The target was the flagellar protein FliT from Paenibacillus.

Target sequence: MNTIHREIQELESSVLEIVDKIDQLQYEELVAFTDKRERLVENIMKFKNVLTQEEKEKLRELGKFDAGILKKMNRLKVEASQWLLKQGTIQEQKSAYNASYTPDSLFFDRKN

Starting nanobody, numbered sequentially along the chain: QGQLVESGGGLVQPGGSLRLSCADAGDIDSGSLMAWYRQAPGKERELVARIASSGKAKYADFVKGRFTISRDNAKSTLYLQMNSLKPEDTAMYYCARYDFDDLNKIYWGQGTRVTVSA

Computed backbone of the complex, before any changes:
């Protein structure tokens, strides 16, 4: 009984931390959150038949953030893919210049 | 619906108090995350405090216990109690509600001006 309450409170805290940091999040932080969320939800659902109406409503309210969190994860995944493509293009241009010129090391140092 | 209307701003002396209110002309969604932001002249808008539907709150470091955010879900109203006001608290104060589907989207009120001056 008190374990369910503690796990719901931990879930709420985790969701709020994500929302608080949404502009500053890295993709890896969101992956860690989804792993934690999955574990917490799994533990809570072991007791689904004895959840109070208040507990059920809290879980529904927290679930409303799922769409926004997923959208952020997808946005970061797309941004990382575009960054990698840009770095590959820079490497190809540097290789062509190395055949003809000594390229500026600045391109080489701008990896993220 | 979804229009946020702030009130309670004004001119106050240092050390004074103000209570800001924000009404949602529609209903505040029971699960919504609400916040107060402020913007001083020439500065970017910054978070003052945010509050979840459960009442769980977080404050910016500069608040240092002087402000209290609260909400009355039955009245669809968000509050900011501001005590021990300082001249650096002079700003336009905005009520905000976060979008569930895009966490980077914020719905803003029109703002209420707070001026702290001797």
């Amino acid at each position: 009984m008190n374990t369910i309450h503690r796990e719901i409170q931990e879930l709420e805290s985790s969701v709020l931390e994500i929302v608080d940091k949404i502009d500053q999040l890295q993709y890896e932080e969101l992956v860690a959150f989804t792993d934690k969320r999955e574990r917490l939800v799994e533990n809570i659902m072991k007791f689904k038949n004895v959840l109070t109406q208040e507990e059920k409503e809290k879980l529904r309210e927290l679930g409303k953030f799922d769409a926004g969190i997923l959208k952020k994860m997808n946005r970061l995944k797309v941004e990382a893919s575009q960054w990698l493509l840009k770095q590959g293009t820079i490497q190809e241009q540097k290789s062509a210049y190395n055949a003809s010129y000594t390229p500026d090391s600045l391109f080489f140092d701008r990896k993220n | 619906q979804g229009q946020l209307v702030e009130s309670g701003g004004g001119l106050v002396q240092p050390g004074g108090s103000l209570r800001l209110s924000c009404a949602d002309a529609g209903d505040i969604d029971s699960g919504s995350l609400m916040a107060w932001y402020r913007q001083a002249p020439g500065k970017e808008r910054e978070l003052v405090a945010r509050i979840a539907s459960s009442g769980k709150a977080k404050y910016a470091d500069f608040v240092k216990g002087r402000f209290t955010i609260s909400r009355d879900n039955a009245k669809s109203t968000l509050y900011l109690q501001m005590n021990s006001l300082k001249p650096e608290d002079t700003a336009m104060y905005y009520c905000a509600r976060y979008d569930f589907d895009d966490l980077n989207k914020i719905y803003w009120g029109q703002g209420t001006r707070v001026t702290v001056s001797a």

All structures and binding outcomes here were predicted by computation, and none was measured in an experiment.

The first design carried K56N in the binder's CDR2, where the lysine had hydrogen-bonded to target S13 and rested against target L16. Were the binder to take on K56N, the predicted result would be an improvement in binding, and this design became the incumbent. The asparagine kept the L16 contact but not the hydrogen bond, and binder D102 stopped packing against target K71. These losses did not explain the gain.

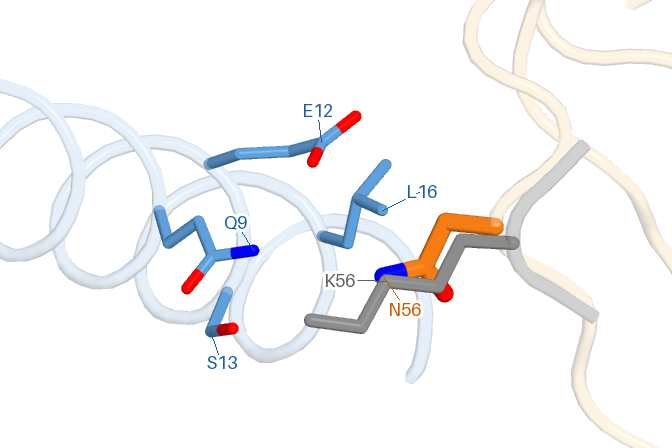
K56N beside target E12, S13 and L16, with the old side chain in gray, the new one in orange and target residues in blue. Throughout, dashed lines are the polar contacts of just the one model drawn; the discussion ignores those that don't recur across predictions.

N104E changed a CDR3 asparagine that had hydrogen-bonded to target D23 and R75. The mutation strengthened predicted binding and was carried forward. The glutamate formed salt bridges with target K72 and R75 and lay against I22 and K72. Pairing with two basic residues probably outweighed the cost of approaching the target's acidic D23.

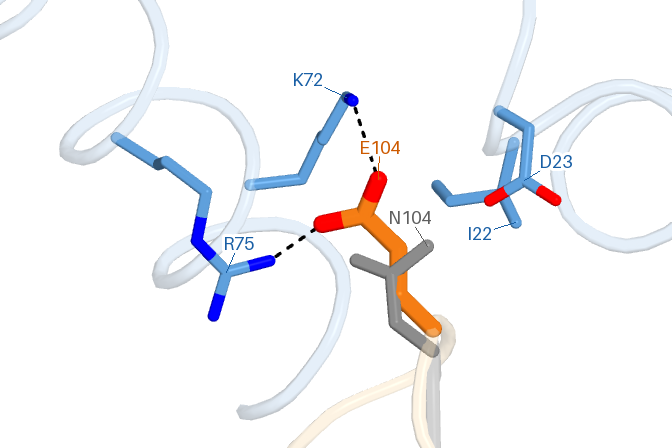
N104E among target I22, D23, K72 and R75.

F100I replaced a CDR3 phenylalanine that had packed against target K64 and F65 while its backbone hydrogen-bonded to that of G68. The binder bearing F100I performed like the incumbent in the prediction, and the mutation was not kept. Isoleucine lost the backbone bond but reached the same two side chains, suggesting that this packing did not require an aromatic ring.

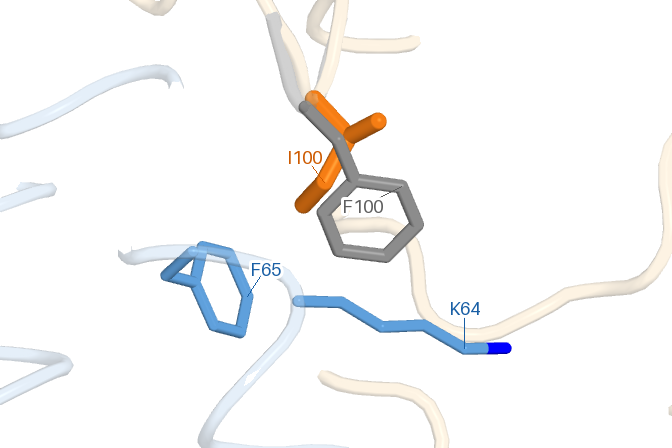
F100I next to target K64 and F65.

The next design combined S30K, N56K, D102Q and L103I. Binder S30 in CDR1 had grazed target E61, and N56 had touched target E12 and L16. In CDR3, D102 had paired with target K71 and R75, while L103 had nestled among target V19, I22, F65, G68 and I69. The variant was expected to bind far more weakly than the incumbent. It could not be placed reliably on the target, so its contacts were unknown. Removing a paired charge and reshaping a well-packed leucine were plausible causes, but neither was isolated.

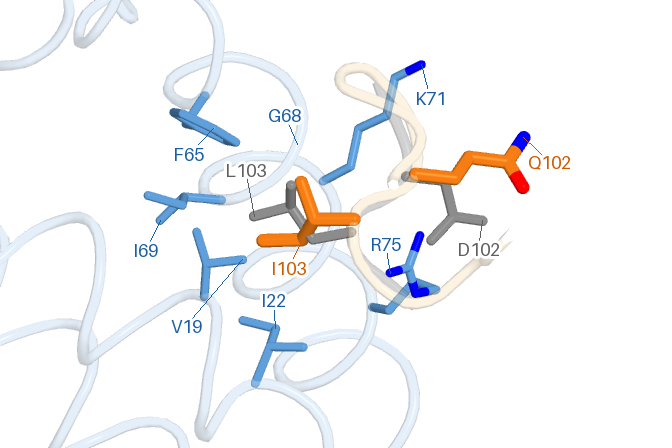
L103I and D102Q with target V19, I22, F65, I69, K71 and R75.

A52L enlarged a CDR2 alanine that had sat against target L16. Had the binder adopted it, the computed result would have been a large loss of binding. The leucine met target E61 and F65 instead, while binder N56 lost its contact with L16 and binder D29 its salt bridge to target K64. The position seemed to offer too little room for leucine without disturbing the surrounding interface.

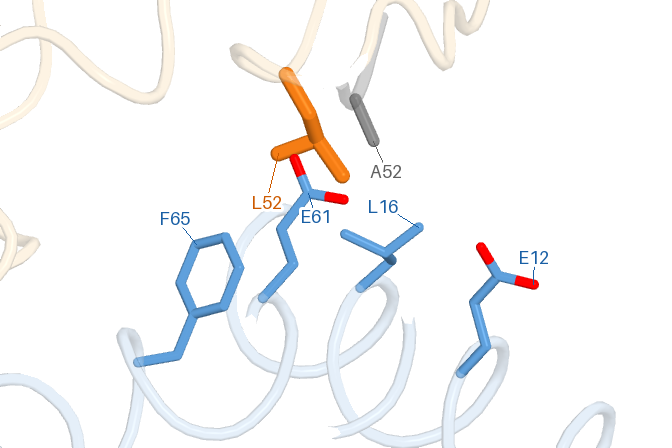
A52L amid target E12, L16, E61 and F65.

L33V in CDR1 was then joined by Y98R, F100P and L103P in CDR3. Binder L33 had touched target V19 and F65, whereas Y98 had lacked a stable partner. F100 had contacted target K64, F65 and G68, and L103 had occupied the nonpolar patch around target V19, I22 and I69. Together the mutations strengthened modelled binding, giving a new incumbent.

Binder R98 now formed a salt bridge with target D23. Other contacts thinned: V33 kept target F65, P100 kept target K64 and F65, P103 kept target I22 and G68, and binder D102 lost its salt bridges. The new charge pair may have paid for these losses, although its effect could not be separated from the other mutations.

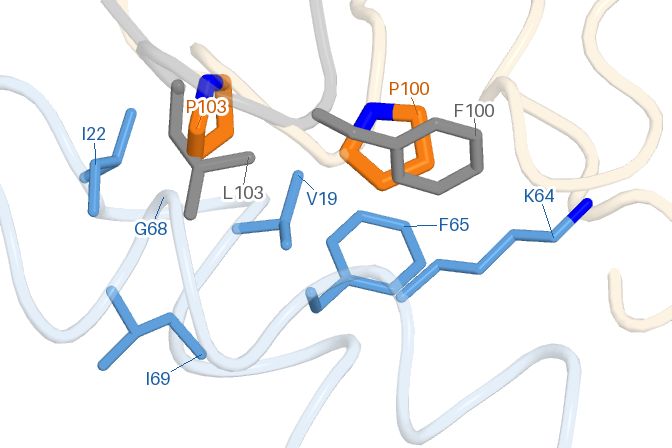
L103P and F100P with target V19, I22, K64, F65, G68 and I69.

G31Q, R50W, N56H and D101W spanned all three binder loops. The backbones of G31 and D101 had hydrogen-bonded to target E61 and K71, respectively. R50 and N56 had both leaned on target L16, with R50 also pairing with target D20. The binder bearing this set was predicted to underperform the incumbent by a wide margin, and no dependable arrangement of the complex emerged. Loss of the D20 salt bridge and the bulk of two tryptophans could each have contributed.

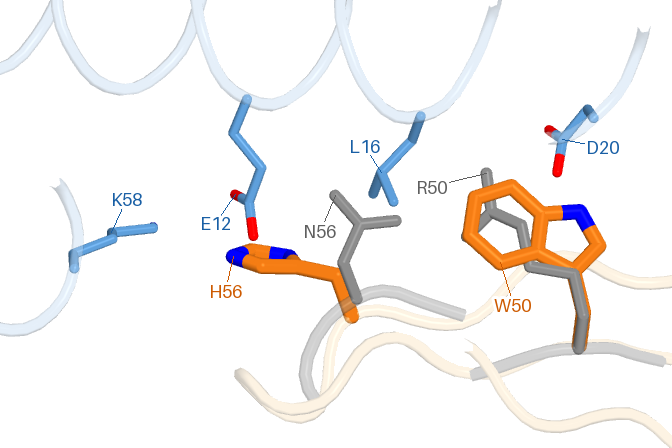
R50W and N56H laid onto the earlier design's pose, near target E12, L16 and D20.

Another design brought together D29L, S30Y, R50D and E104D. Binder D29 had formed a salt bridge with target K64, and S30 had hydrogen-bonded to target E61 and K64. R50 had paired with target D20, and E104 with target K72 and R75. This variant was expected to show far weaker binding than the incumbent, and its position on the target was uncertain. An aspartate at binder position 50 would presumably repel D20, though the blame could not be assigned to one mutation.

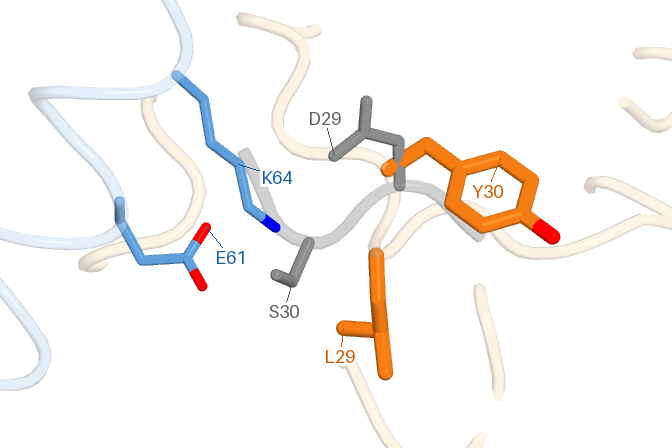
S30Y and D29L superimposed on the earlier design's pose, beside target E61 and K64.

D29E, R98F, P103Y and E104Q followed. Binder D29, R98 and E104 had made salt bridges to target K64, D23 and the K72 and R75 pair, respectively, and P103 had rested on target I22 and G68. Were the binder to take on all four, the modelled result would be a steep loss of binding. No trustworthy pose was obtained. Neutralizing two paired charges while inserting a large ring at position 103 may have undone the fit of CDR3.

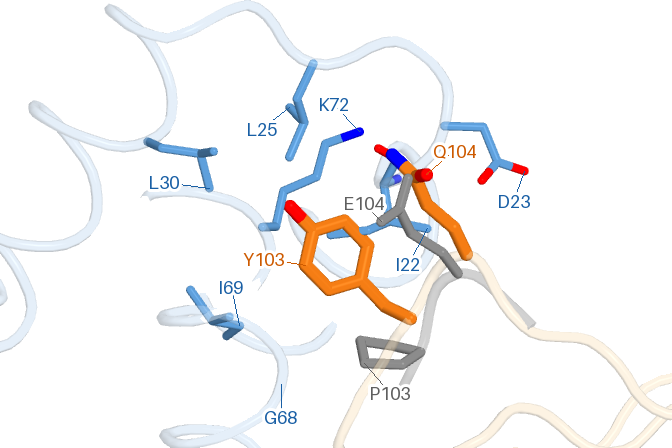
E104Q and P103Y laid onto the earlier design's pose, with target I22, D23, G68, I69 and K72.

The next combination was S30Q, S54T, P100I and P103L. Binder S30 had hydrogen-bonded to target E61 and K64, and S54 in CDR2 to target E12. P100 had lain against target K64 and F65, and P103 against target I22 and G68. These mutations strengthened predicted binding, and all four passed into the incumbent.

Binder Q30 had no lasting contact, but T54 kept the E12 bond and added packing against target L62. I100 held the proline's partners, and the restored L103 regained target V19 and I69. Binder S53 also recovered a hydrogen bond to target E61, and D102 its salt bridge to target K71. Fuller coverage of nonpolar surface was a likely reason for the joint gain.

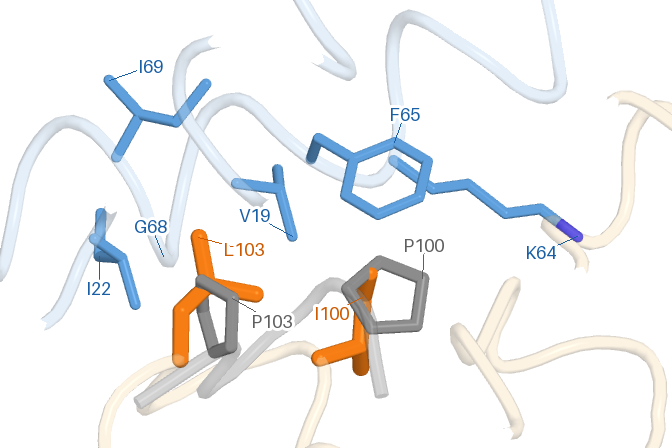
P103L and P100I against target V19, I22, K64, F65, G68 and I69.

T54M, R98K, I100W and D101L were tried together. Binder T54 had engaged target E12 and L62, R98 had paired with target D23, and I100 had covered target K64 and F65. D101 had only brushed target A67, G68 and K71. The binder bearing them fell far short of the incumbent in computed binding. M54 traded the threonine's contacts for target E61, and K98 bonded to the backbone of target V19 instead of pairing with D23. W100 and L101 kept their predecessors' partners, so suspicion fell, without proof, on positions 54 and 98.

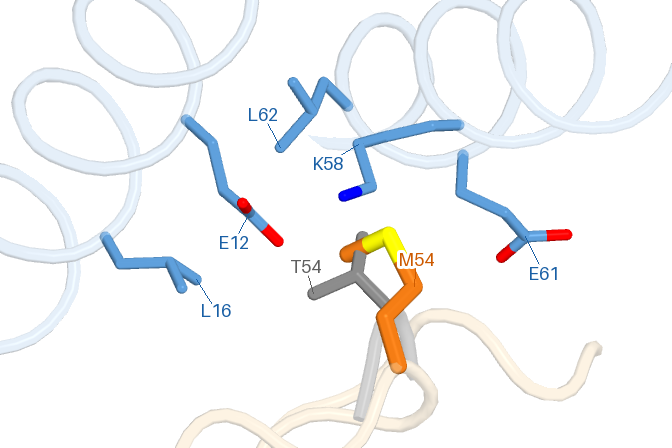
T54M near target E12, L16, E61 and L62.

A52T, T54A, K58Y and D101G mainly altered CDR2. Binder A52 had touched target L16, T54 had contacted target E12 and L62, and the binder's K58 had formed a salt bridge with target D20. D101 had been at the fringe of the interface. The variant was predicted to show weaker binding than the incumbent. T52 still reached L16, but A54 had no stable partner, Y58 scarcely met D20 and G101 remained peripheral. New hydrogen bonds from binder N56 to target E12 and from the I100 backbone to target G68 apparently failed to offset the losses, which included binder S53's bond to target E61.

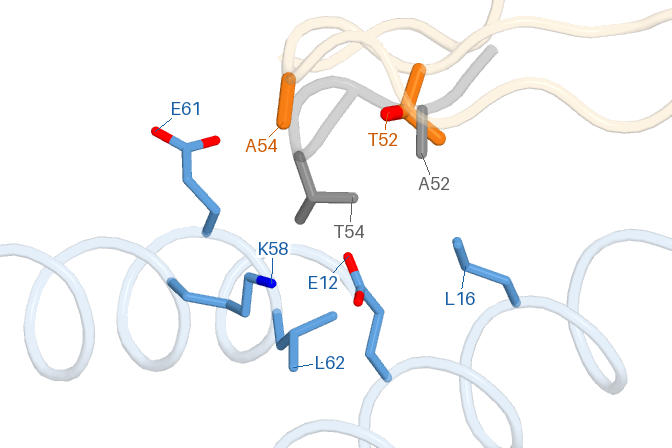
T54A and A52T with target E12, L16, E61 and L62.

S53M, K58L, I100A and E104N came next. Binder S53 had hydrogen-bonded to target E61, and I100 had packed against target K64 and F65. Binder K58 had paired with target D20, and E104 with target K72 and R75. Had the binder taken on this set, predicted binding would have been about the same, so the incumbent stayed. The salt bridges at both positions vanished, although N104 still touched K72 and R75 and bonded to the backbone of target K71. M53 spread over target E61, K64 and F65, while A100 kept its packing and gained a backbone bond to target G68. These additions may have balanced the lost charge pairs.

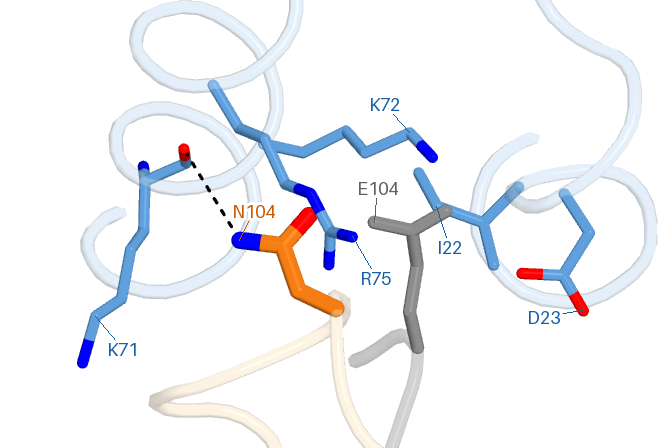
E104N beside target I22, D23, K71, K72 and R75.

D29F, Q30S and V33L in CDR1 were combined with A52L. Binder D29 and Q30 had made no consistent contact in this incumbent, whereas V33 had touched target F65 and A52 target L16. The set greatly weakened modelled binding. F29 and S30 found no steady partners, L33 only skimmed target V19, and L52 pressed against L16 and F65. Nearby, binder T54 lost target E12 and L62. Crowding by L52 was the likeliest explanation, since that mutation had already been costly on its own.

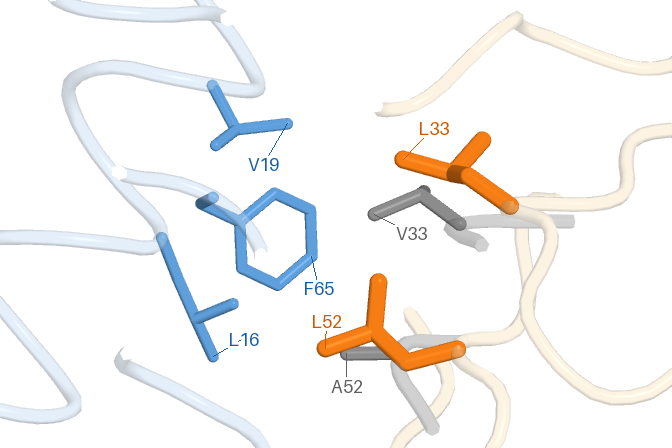
A52L and V33L facing target L16, V19 and F65.

E104Y replaced the binder glutamate that had packed against target I22 and formed salt bridges with K72 and R75. The binder bearing E104Y greatly underperformed the incumbent in the prediction. Tyrosine still touched both basic residues and hydrogen-bonded to K72, but the salt bridges and the I22 contact were gone, as was binder D102's packing against target K71. Because the small, neutral asparagine had been tolerated in one combination, the ring's bulk may have added to the cost of losing the charge.

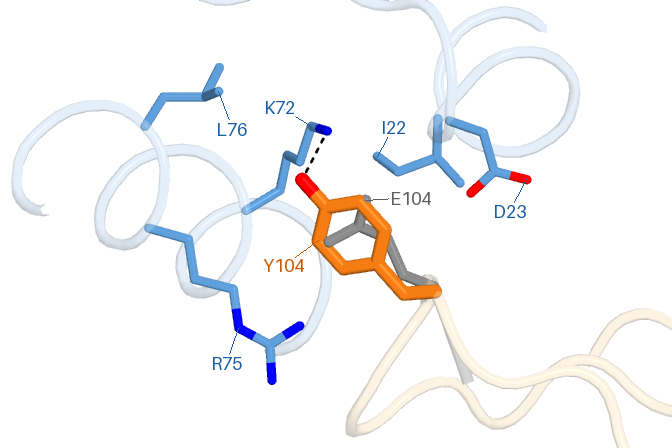
E104Y among target I22, D23, K72, R75 and L76.

V33I added one carbon to a CDR1 valine that had rested on target F65. The V33I variant was expected to bind on par with the incumbent, which remained in place. Isoleucine reached target V19 as well as F65, as the original leucine had, suggesting that touching V19 from this position added little.

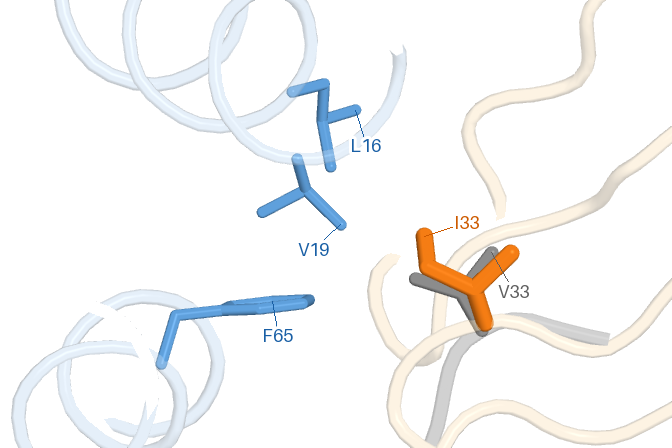
V33I near target L16, V19 and F65.

The best design overall was the tenth, with predicted binding far better than that of the start and a confidently modelled interface. It differed from the starting nanobody by S30Q, L33V, S54T, K56N, Y98R, F100I and N104E.

Final sequence: QGQLVESGGGLVQPGGSLRLSCADAGDIDQGSVMAWYRQAPGKERELVARIASTGNAKYADFVKGRFTISRDNAKSTLYLQMNSLKPEDTAMYYCARRDIDDLEKIYWGQGTRVTVSA

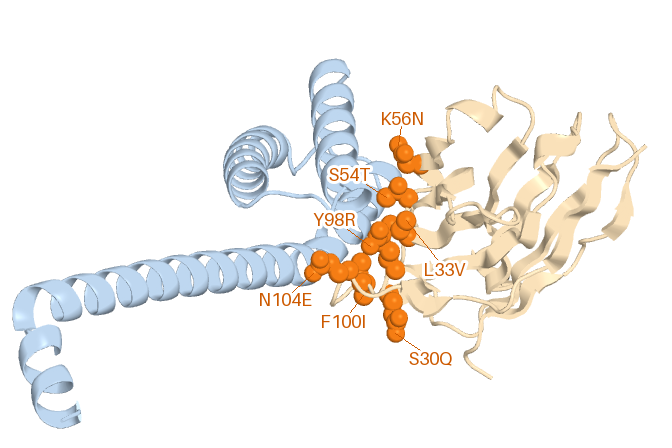
The whole final complex, with the target in pale blue, the binder in pale orange and side chains that differ from the start as orange spheres.

The predictions favored a binder that covered FliT's nonpolar helical surface with modestly sized side chains and matched the charges around it. In the center, binder L103 lay on target V19, I22, G68 and I69, V33 and I100 met target F65, and A52 fitted against target L16. Position 33 accepted valine or isoleucine, and position 100 phenylalanine or isoleucine. Short polar residues at binder positions 53, 54 and 56 suited the edge formed by target E61 and E12, although methionine at 53 was tolerated in one combination.

Around that center, the favored pattern placed basic binder residues R50, K58 and R98 opposite target D20 and D23, and acidic D102 and E104 opposite target K71, K72 and R75. Single mutations gave the clearest support to glutamate at 104 and to asparagine over lysine at 56, and they argued most clearly against leucine at 52 and tyrosine at 104. Less directly, the predictions discouraged giving up the salt bridges at 50 or 98 while adding bulky side chains elsewhere.